This site on ferrochelatase, the enzyme that inserts iron into porphyrin to make heme, poses a mixed chemical problem. Aromatic and aliphatic side chains lie among lysines, arginines and histidines, so a binder must cover greasy surface while accommodating the polar groups beside it. The binder here is an antibody Fv. All structures and effects are computed, with outcomes taken from a prediction model's interface score, and none is confirmed by experiment.

Target: MERKKIGLLVMAYGTPYQEEDIIPYYTHIRHGKRPSDDMIADLKNRYNHIGGISPLAKITLAQAKKLEEALNSRQNKVEYVMYLGLKHISPFIEDAIEQMKRDQMEEAVTMIASAFPLFLRISCLQSCRENHHFSHH

Starting design: VH: QVQLVESGGGLVQPGRSLRLSCAASGFTFSEEDMHWVRQVPGKGLEWVSGIDDDGILAVYADFVKGRFTIARDNAKNSLFLQMNSLRAEDTALYYCAKHSLIDSESPGEIDVWGQGTTVTVSS VL: AIQMTQSPSSLSASVGDRVTITCRTSQTTIFNLNWYQQKPGKAPKLLIYDTSNLASGVPSRFSGSGYGTDFTLTISSLQPEDFATYFCQQEFGFLLAFGQGTKVEIK

Computed backbone of the complex, before any changes:
């Protein structure tokens, strides 16, 4: 018997994945106002100081996957399926919700994570536990 | 003039509730992330909670998670903090704070603070 | 959470003195450090953003510097209006952190 699937929507602010993402990411944060050339140069330098861009995004994704695994390993009545939704970069929260609909997820549990895993704390959990309802957006 | 005006503070007994409000003016409230920051004697400034521009992402410091709820009403240019199960250590001056996203060269600073509203939790 | 430690907690100085305040963070982030000035009975005011940039209207006697986990606010020649408490602040994702403050008092 196939287990019921419940979406696990992990939401976060997001971070760039690569250098080309800096401009669109910070433009999105600023509601369409492009960062100055000086700001772009400074941001690139700051990311280089922490070993480049990709480690931050990988850490967030790895923690979301470990949460999915932990939830599924502690019971066998449902299967949690993780979806990542980011505020300011792909996959956007709206895209994650659309994918959950395409995958026919009838229910979802939501959670919020920070961009830095050493301080990844679930500060607010919104649950969409109704059969026909997802969280606010 | 960008302005934030807090209200709703007062003297309450431990275990009771208070709802703080912040009225915003002089900027497009619905485009800015907002925070509550408190100032406890001996500790300085302490971040309490933050909420994104459309109210979907709400985050809390470890010490207040589960007891407080941040909310915003963009139609009324208002930010709220529902404070439940209050404790003596919650005694502080509570500031409403605007996260500078559009008008700043760097994300992460607070460019406008209100005057604060005092919460005193005492028997 | 990011721990931020300012040194010293307080200091006494005379008008004209050079004042140096440090802020140490528990870990490196991509976000530089911000500094705030707070006078008694007033809300904090942004002084320095992004480690070294002066906020609008801030006198040039203020400067900031730093790398990694060690940051410095300097007042090159202390003025009477500079007696205040100074806070460092850093963003970590959507989470904010503040130092405990440094009080600058008249000697």
């Amino acid at each position: 018997m196939e287990r019921k699937k419940i979406g696990l929507l992990v939401m976060a602010y997001g971070t760039p994945y690569q250098e080309e993402d800096i401009i669109p990411y910070y433009t999105h944060i600023r509601h369409g106002k492009r960062p100055s050339d000086d700001m772009i140069a400074d941001l690139k330098n700051r990311y280089n100081h922490i070993g480049g861009i990709s480690p931050l995004a990988k850490i967030t994704l790895a923690q979301a996957k470990k949460l999915e695994e932990a939830l599924n390993s502690r019971q066998n009545k449902v299967e949690y399926v993780m979806y990542l939704g980011l505020k300011h970069i792909s996959p956007f929260i709206e895209d994650a919700i659309e994918q959950m609909k395409r995958d026919q997820m009838e229910e979802a549990v939501t959670m919020i994570a920070s961009a830095f895993p050493l301080f990844l704390r679930i500060s607010c959990l919104q649950s969409c536990r109704e059969n026909h309802h997802f969280s606010h957006h | 003039q960008v302005q934030l005006v807090e209200s709703g503070g007062g003297l309450v007994q431990p275990g009771r509730s208070l709802r703080l409000s912040c009225a915003a003016s002089g900027f497009t409230f619905s485009e800015e992330d907002m925070h509550w920051v408190r100032q406890v004697p001996g500790k300085g400034l302490e971040w309490v909670s933050g909420i994104d521009d459309d109210g979907i992402l709400a985050v809390y410091a470890d010490f207040v998670k589960g007891r407080f709820t941040i909310a915003r009403d963009n139609a009324k240019n208002s930010l709220f903090l529902q404070m439940n199960s209050l404790r003596a250590e919650d005694t502080a001056l509570y500031y409403c704070a605007k996260h500078s996203l559009i008008d700043s060269e760097s994300p992460g600073e607070i460019d406008v603070w209100g005057q604060g509203t005092t919460v005193t939790v005492s028997s | 959470a990011i721990q931020m430690t300012q040194s010293p907690s307080s200091l006494s100085a005379s008008v004209g003195d050079r004042v140096t305040i440090t802020c140490r963070t528990s870990q490196t982030t991509i976000f530089n450090l911000n500094w705030y000035q707070q006078k008694p009975g007033k809300a904090p005011k942004l002084l320095i953003y992004d480690t070294s940039n002066l906020a609008s209207g801030v006198p040039s006697r203020f400067s900031g510097s730093g790398y990694g986990t060690d940051f410095t606010l300097t007042i090159s020649s202390l003025q009477p209006e500079d007696f205040a408490t100074y806070f460092c602040q850093q963003e970590f994702g959507f989470l904010l952190a503040f130092g405990q403050g440094t009080k600058v008092e008249i000697k």

Numbering runs sequentially along each chain. Binder residues are marked heavy or light, and all others belong to the target. Each design is compared with the working design, the best so far.

## Design 1: heavy 106, light 29 and 94

Changing heavy serine 106 to proline, light threonine 29 to isoleucine and light phenylalanine 94 to leucine makes predicted affinity fall sharply. The first two positions lose marginal contacts, while light 94 trades Tyr13 for His31. The antibody sits differently, which makes the cause hard to locate.

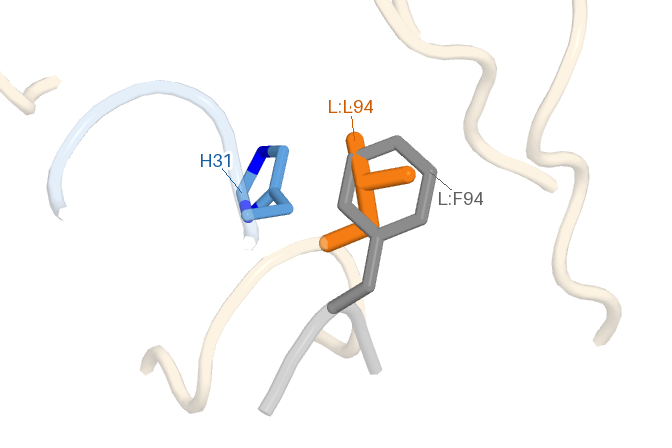
Light phenylalanine 94 to leucine near His31, with the old side chain gray, the new one orange and the target blue. Each close-up shows one of several predicted models, with close polar atoms joined by dashes; only those that persist from model to model count as bonds in the text.

## Design 2: heavy 106, light 30

With heavy serine 106 to proline and light isoleucine 30 to phenylalanine, the design is far inferior by the score. Light Ile30 fits against Tyr47, Ile50 and Phe116, and its backbone hydrogen-bonds to Arg46. A ring may crowd that spot, but the model finds no reliable placement to inspect.

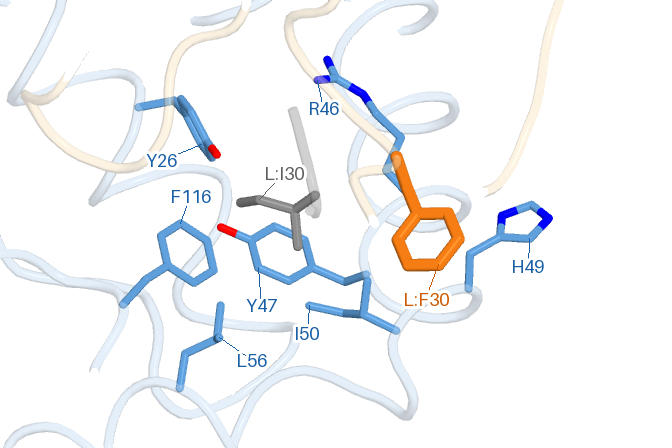
Light isoleucine 30 to phenylalanine, overlaid on the earlier pose near Arg46, Tyr47, Ile50 and Phe116.

## Design 3: heavy 53 and 59

Heavy aspartate 53 to alanine and heavy valine 59 to tyrosine give a design predicted to bind much more weakly. Alanine gives up a salt bridge to Lys87 and a hydrogen bond to His31. The tyrosine reaches Lys87 and Ile112, but the antibody shifts, and a neutral hydroxyl may be a poor substitute for the lost charge.

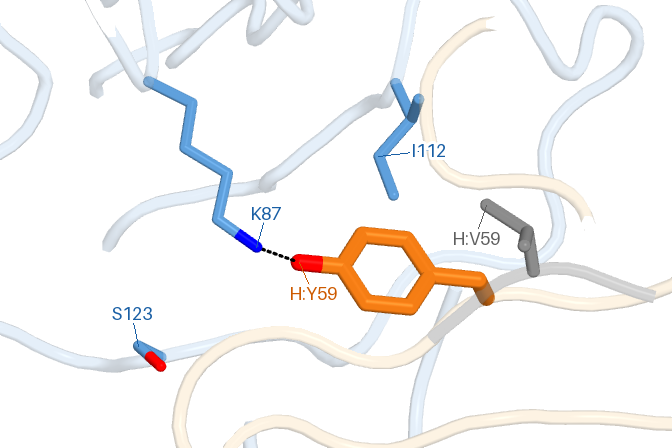
Heavy valine 59 to tyrosine, with Lys87 and Ile112.

## Design 4: heavy 31, light 93

After heavy glutamate 31 to lysine and light glycine 93 to glutamine, predicted affinity rises. Heavy 31 keeps its contacts with His31 despite the charge reversal. Where glycine only grazes Phe116, glutamine lies against Tyr13 and hydrogen-bonds to Tyr25 and the Gly14 backbone. Its reach and polar amide offer the likelier explanation, though neither change is tested alone. This becomes the working design.

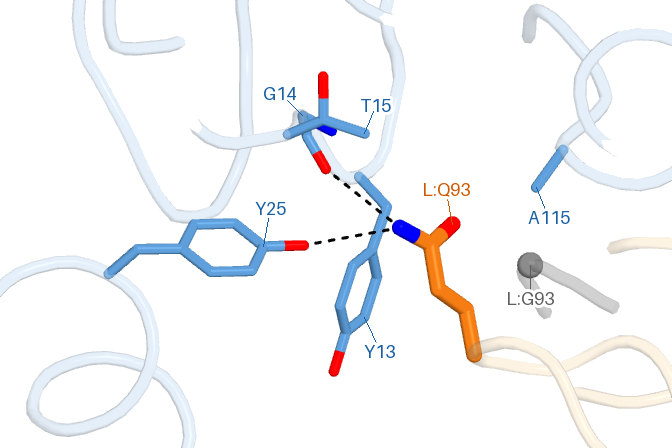
Light glycine 93 to glutamine, with Tyr13, Gly14 and Tyr25.

## Design 5: heavy 102 and 107, light 94

Heavy isoleucine 102 to arginine, heavy proline 107 to phenylalanine and light phenylalanine 94 to leucine yield a design predicted to bind more tightly. Heavy 107, in CDR-H3, keeps Tyr26 and Leu43 and exchanges Arg46 for Met39, a hydrophobic setting that plausibly suits a ring. Heavy 102 loses its hold on His31 and Lys33. Light Leu94 stays on Tyr13, so leucine need not displace the antibody as in design 1. All three changes carry forward.

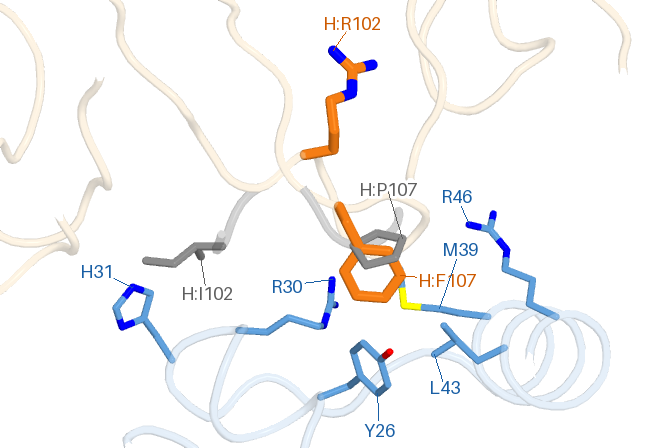
Heavy proline 107 to phenylalanine and isoleucine 102 to arginine, with Tyr26, His31, Met39 and Leu43.

## Design 6: heavy 52 and 56, light 28

Heavy aspartate 52 to tryptophan, heavy isoleucine 56 to proline and light threonine 28 to leucine leave the design far less likely to bind, by the model. Tryptophan touches Ala12, Tyr13 and Lys87 but cannot keep the salt bridge, and proline leaves Met11 and His133. The antibody shifts, and light Leu28's new packing on Ile50 apparently does not compensate.

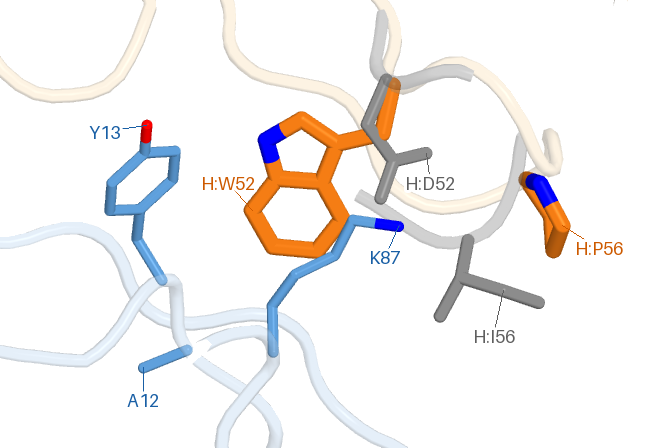
Heavy aspartate 52 to tryptophan and isoleucine 56 to proline, with Ala12, Tyr13 and Lys87.

## Design 7: heavy 107, light 30

Heavy phenylalanine 107 to tyrosine with light isoleucine 30 to leucine leaves predicted affinity about level. Tyrosine gains Arg46 and a hydrogen bond to Asp42 but loses Tyr26. Leucine keeps Arg46 and Tyr47, adding Ile50 and a backbone hydrogen bond. Both conservative changes seem tolerated, but neither is kept.

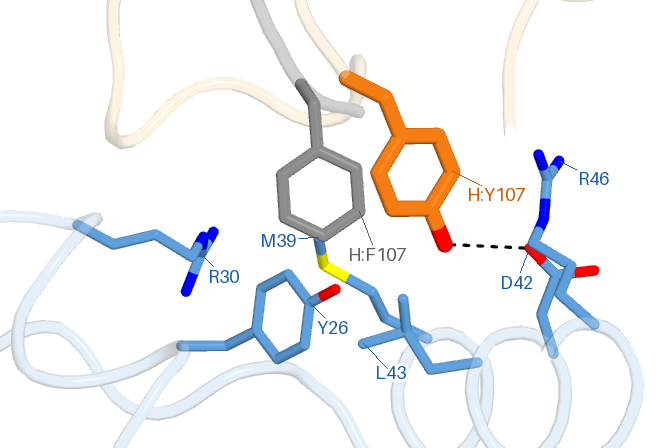
Heavy phenylalanine 107 to tyrosine, with Tyr26, Asp42 and Arg46.

## Design 8: heavy 54 and 57

Predicted affinity drops steeply with heavy aspartate 54 to tyrosine and heavy leucine 57 to lysine. The aspartate pairs with Lys87, and the leucine nestles among Met11, Ala12, Tyr13, Lys87 and Ile112. No dependable structure emerges, but removing an acid and adding a positive charge beside Lys87 is probably unfavorable.

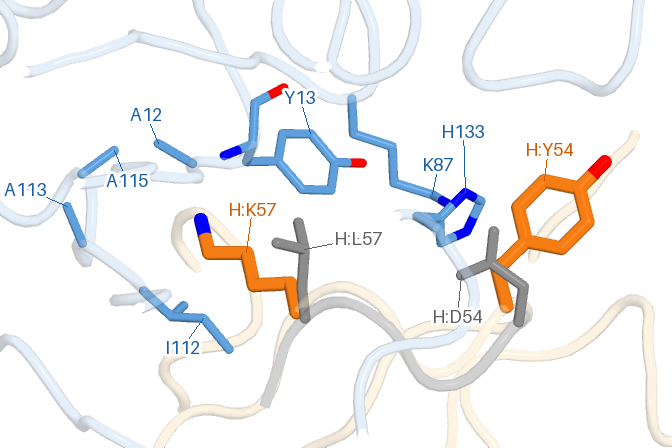
Heavy leucine 57 to lysine and aspartate 54 to tyrosine, overlaid on the earlier pose near Tyr13, Lys87 and Ile112.

## Design 9: heavy 107, light 93

Changing heavy phenylalanine 107 to proline and light glutamine 93 to glycine makes the design far inferior by the score. Both restore starting residues. Proline holds only Met39, glycine loses both hydrogen bonds, and the antibody moves. At least one of the two larger side chains therefore seems important.

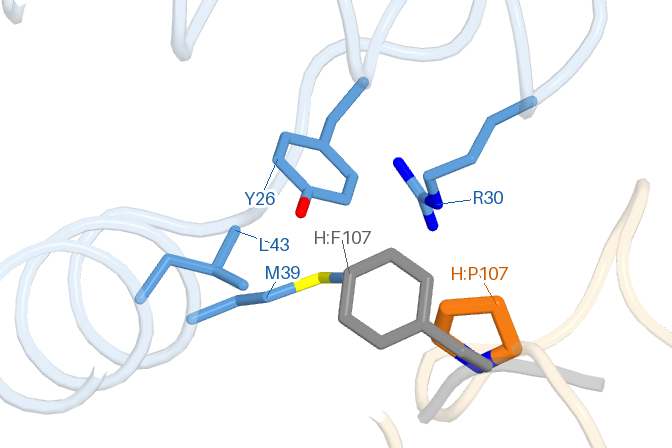
Heavy phenylalanine 107 to proline, with Tyr26, Met39 and Leu43.

## Design 10: heavy 57, light 27 and 94

With heavy leucine 57 to glutamine, light glutamine 27 to valine and light leucine 94 to methionine, the design is predicted to bind far more weakly. Heavy Gln57 keeps Ile112 and hydrogen-bonds to the Ala12 backbone, but loses the leucine's other packing as the pose shifts. Light Val27 finds Leu120, and light Met94 retains Tyr13. As in design 8, heavy 57 appears to prefer a hydrophobic residue.

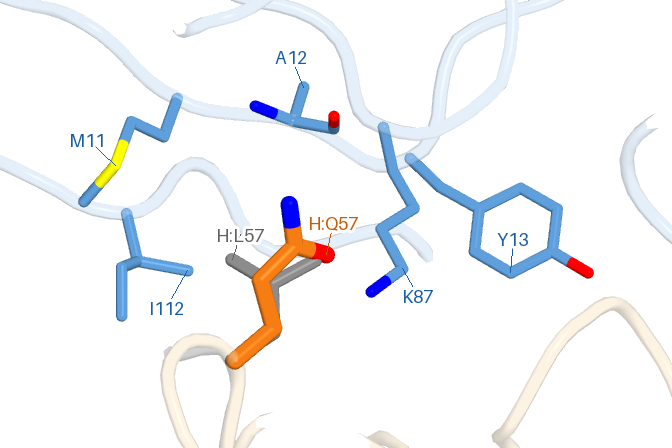
Heavy leucine 57 to glutamine, with Met11, Ala12, Tyr13 and Ile112.

## Design 11: heavy 52 and 103

Heavy aspartate 52 to arginine and heavy aspartate 103 to glutamate make binding much less likely, by the model. The original residues form a salt bridge to Lys87 and a backbone hydrogen bond to Arg30, respectively. Repulsion between the new arginine and Lys87 is a reasonable suspect, though the predicted structure is too uncertain to show it.

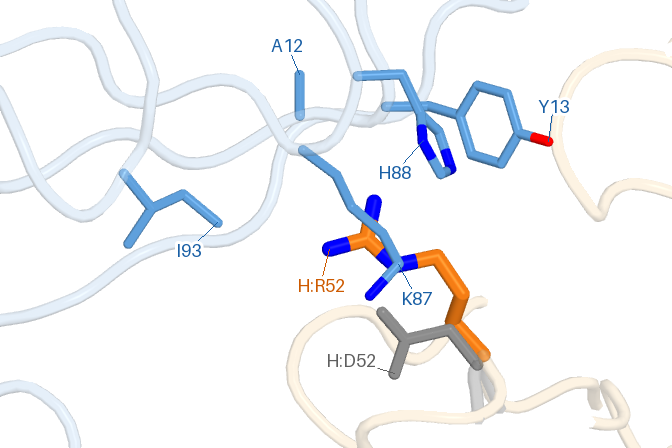
Heavy aspartate 52 to arginine, overlaid on the earlier pose near Lys87.

## Design 12: heavy 106 and 107

Heavy serine 106 to aspartate and heavy phenylalanine 107 to tyrosine are roughly neutral by the score. Aspartate rests on Met39, which serine only brushes, and tyrosine again trades Tyr26 for Asp42 and Arg46. Either ring seems to serve, and the working design stays.

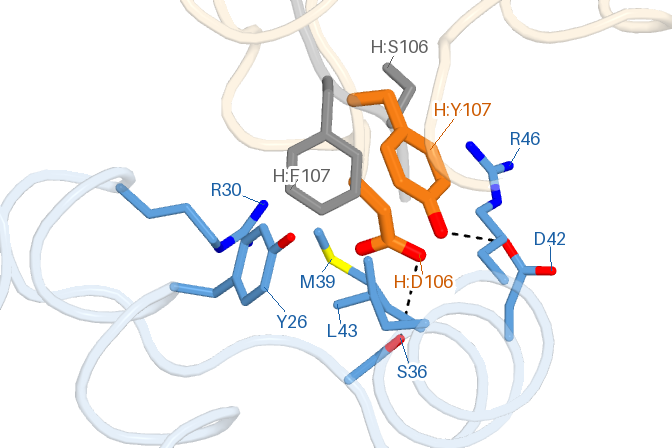
Heavy phenylalanine 107 to tyrosine and serine 106 to aspartate, with Met39, Asp42 and Arg46.

## Design 13: heavy 101 and 105

With heavy leucine 101 to glutamate and heavy glutamate 105 to serine, the design is superior by the score. Heavy 101 loses its packing on Ile29 and Arg30, and heavy 105 its hydrogen bond to Ser36, while heavy Arg102 settles onto Ile29. These contacts do not explain the gain. Both changes join the working design.

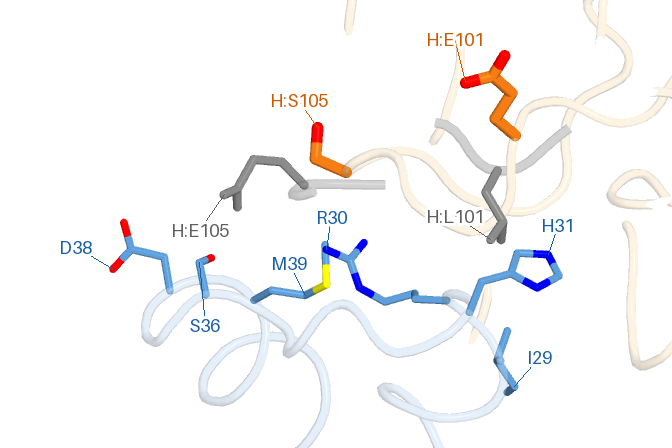
Heavy glutamate 105 to serine and leucine 101 to glutamate, with Ile29, Arg30 and Ser36.

## Design 14: heavy 106, light 29

Predicted affinity falls with heavy serine 106 to proline and light threonine 29 to isoleucine. Proline gains Tyr26, and light 29 loses its slight touch on Ile50. Nearby, heavy Ser104 loses its backbone hydrogen bond to Arg30 and heavy Phe107 leaves Met39. Proline may distort the loop, consistent with designs 1 and 2.

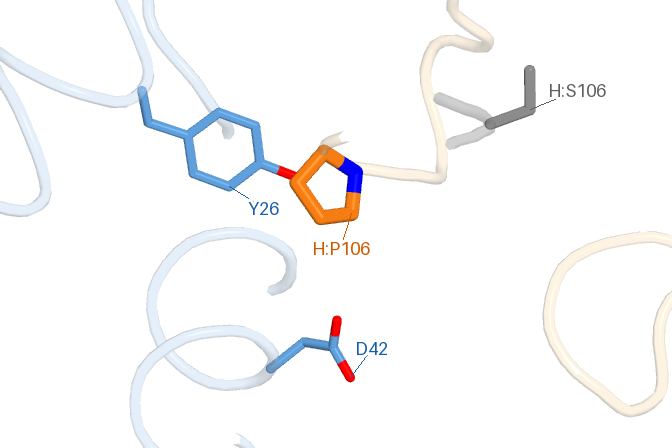
Heavy serine 106 to proline, with Tyr26 and Asp42.

## Design 15: heavy 102, light 95

Heavy arginine 102 to serine and light leucine 95 to phenylalanine give a design predicted to bind more weakly. Serine hydrogen-bonds to His31 but gives up Ile29, perhaps being too short to cover it. Light 95 remains marginal, near Ser114, so its larger ring adds no evident packing.

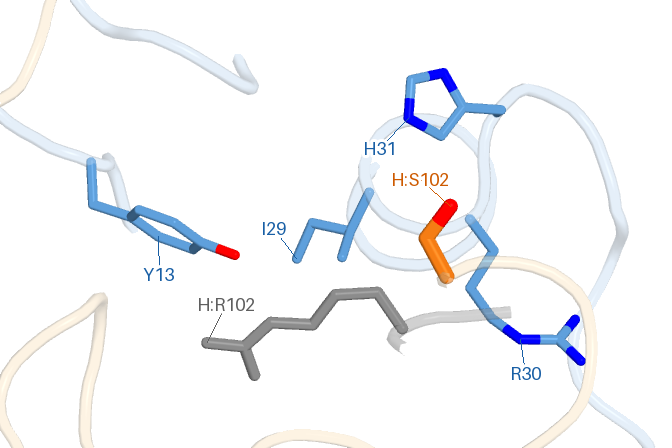
Heavy arginine 102 to serine, with Ile29 and His31.

## Design 16: heavy 103, light 50

After heavy aspartate 103 to tyrosine and light aspartate 50 to valine, the design is less likely to bind, by the model. Heavy 103 abandons Arg30 and Lys33 for Met39. Valine relieves a like-charge clash with Asp42 but forfeits the salt bridge to Arg46. Both acids face basic residues, so either loss could matter.

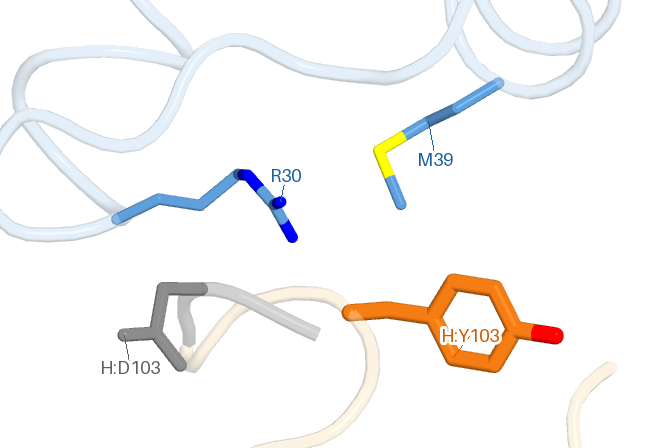
Heavy aspartate 103 to tyrosine, with Arg30 and Met39.

## Design 17: heavy 52 and 54

Heavy aspartate 52 to proline with heavy aspartate 54 to glutamate is inferior by the score. Glutamate preserves its salt bridge to Lys87, whereas proline only packs there, and heavy Leu57 slips off Tyr13. The lost charge at heavy 52 may be responsible, in line with designs 6 and 11.

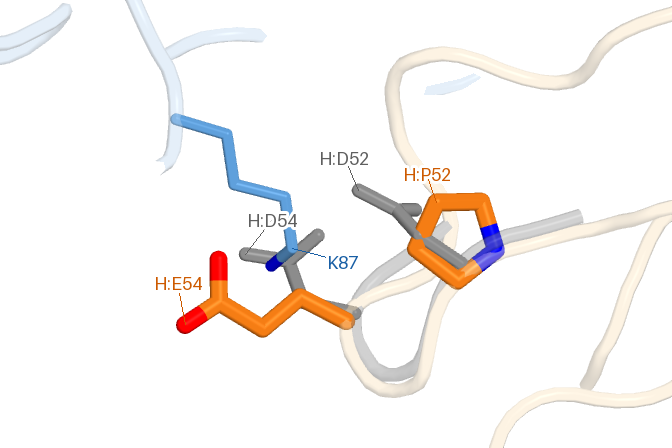
Heavy aspartate 52 to proline and aspartate 54 to glutamate, with Lys87.

## What the site asks of a binder

The best overall is design 13, which also carries the changes from designs 4 and 5. It is far superior to the start by the score, and its interface is predicted with confidence.

Final design: VH: QVQLVESGGGLVQPGRSLRLSCAASGFTFSKEDMHWVRQVPGKGLEWVSGIDDDGILAVYADFVKGRFTIARDNAKNSLFLQMNSLRAEDTALYYCAKHSERDSSSFGEIDVWGQGTTVTVSS VL: AIQMTQSPSSLSASVGDRVTITCRTSQTTIFNLNWYQQKPGKAPKLLIYDTSNLASGVPSRFSGSGYGTDFTLTISSLQPEDFATYFCQQEFQLLLAFGQGTKVEIK

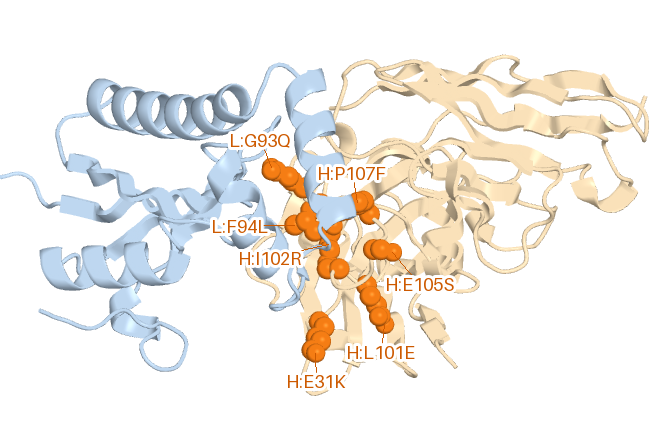
The final complex, with the target pale blue, the binder pale orange and side chains that differ from the start as orange spheres.

The predictions favor acids at heavy 52, 53 and 54 around Lys87, beside hydrophobic residues at heavy 56 and 57 covering Met11, Tyr13 and Ile112. They favor an aromatic ring at heavy 107 against Met39 and Leu43, and glutamine at light 93 reaching Tyr13 and the Gly14 backbone. A branched aliphatic residue suits light 30, against Tyr47 and Ile50. Acids at heavy 103 and light 50, facing Arg30, Lys33 and Arg46, and a long side chain at heavy 102 also look worth keeping.

The predictions argue against removing acids or adding positive charge near Lys87, polar residues at heavy 57, proline at heavy 106 and possibly a ring at light 30. Because every design combines changes, each of these preferences remains an inference.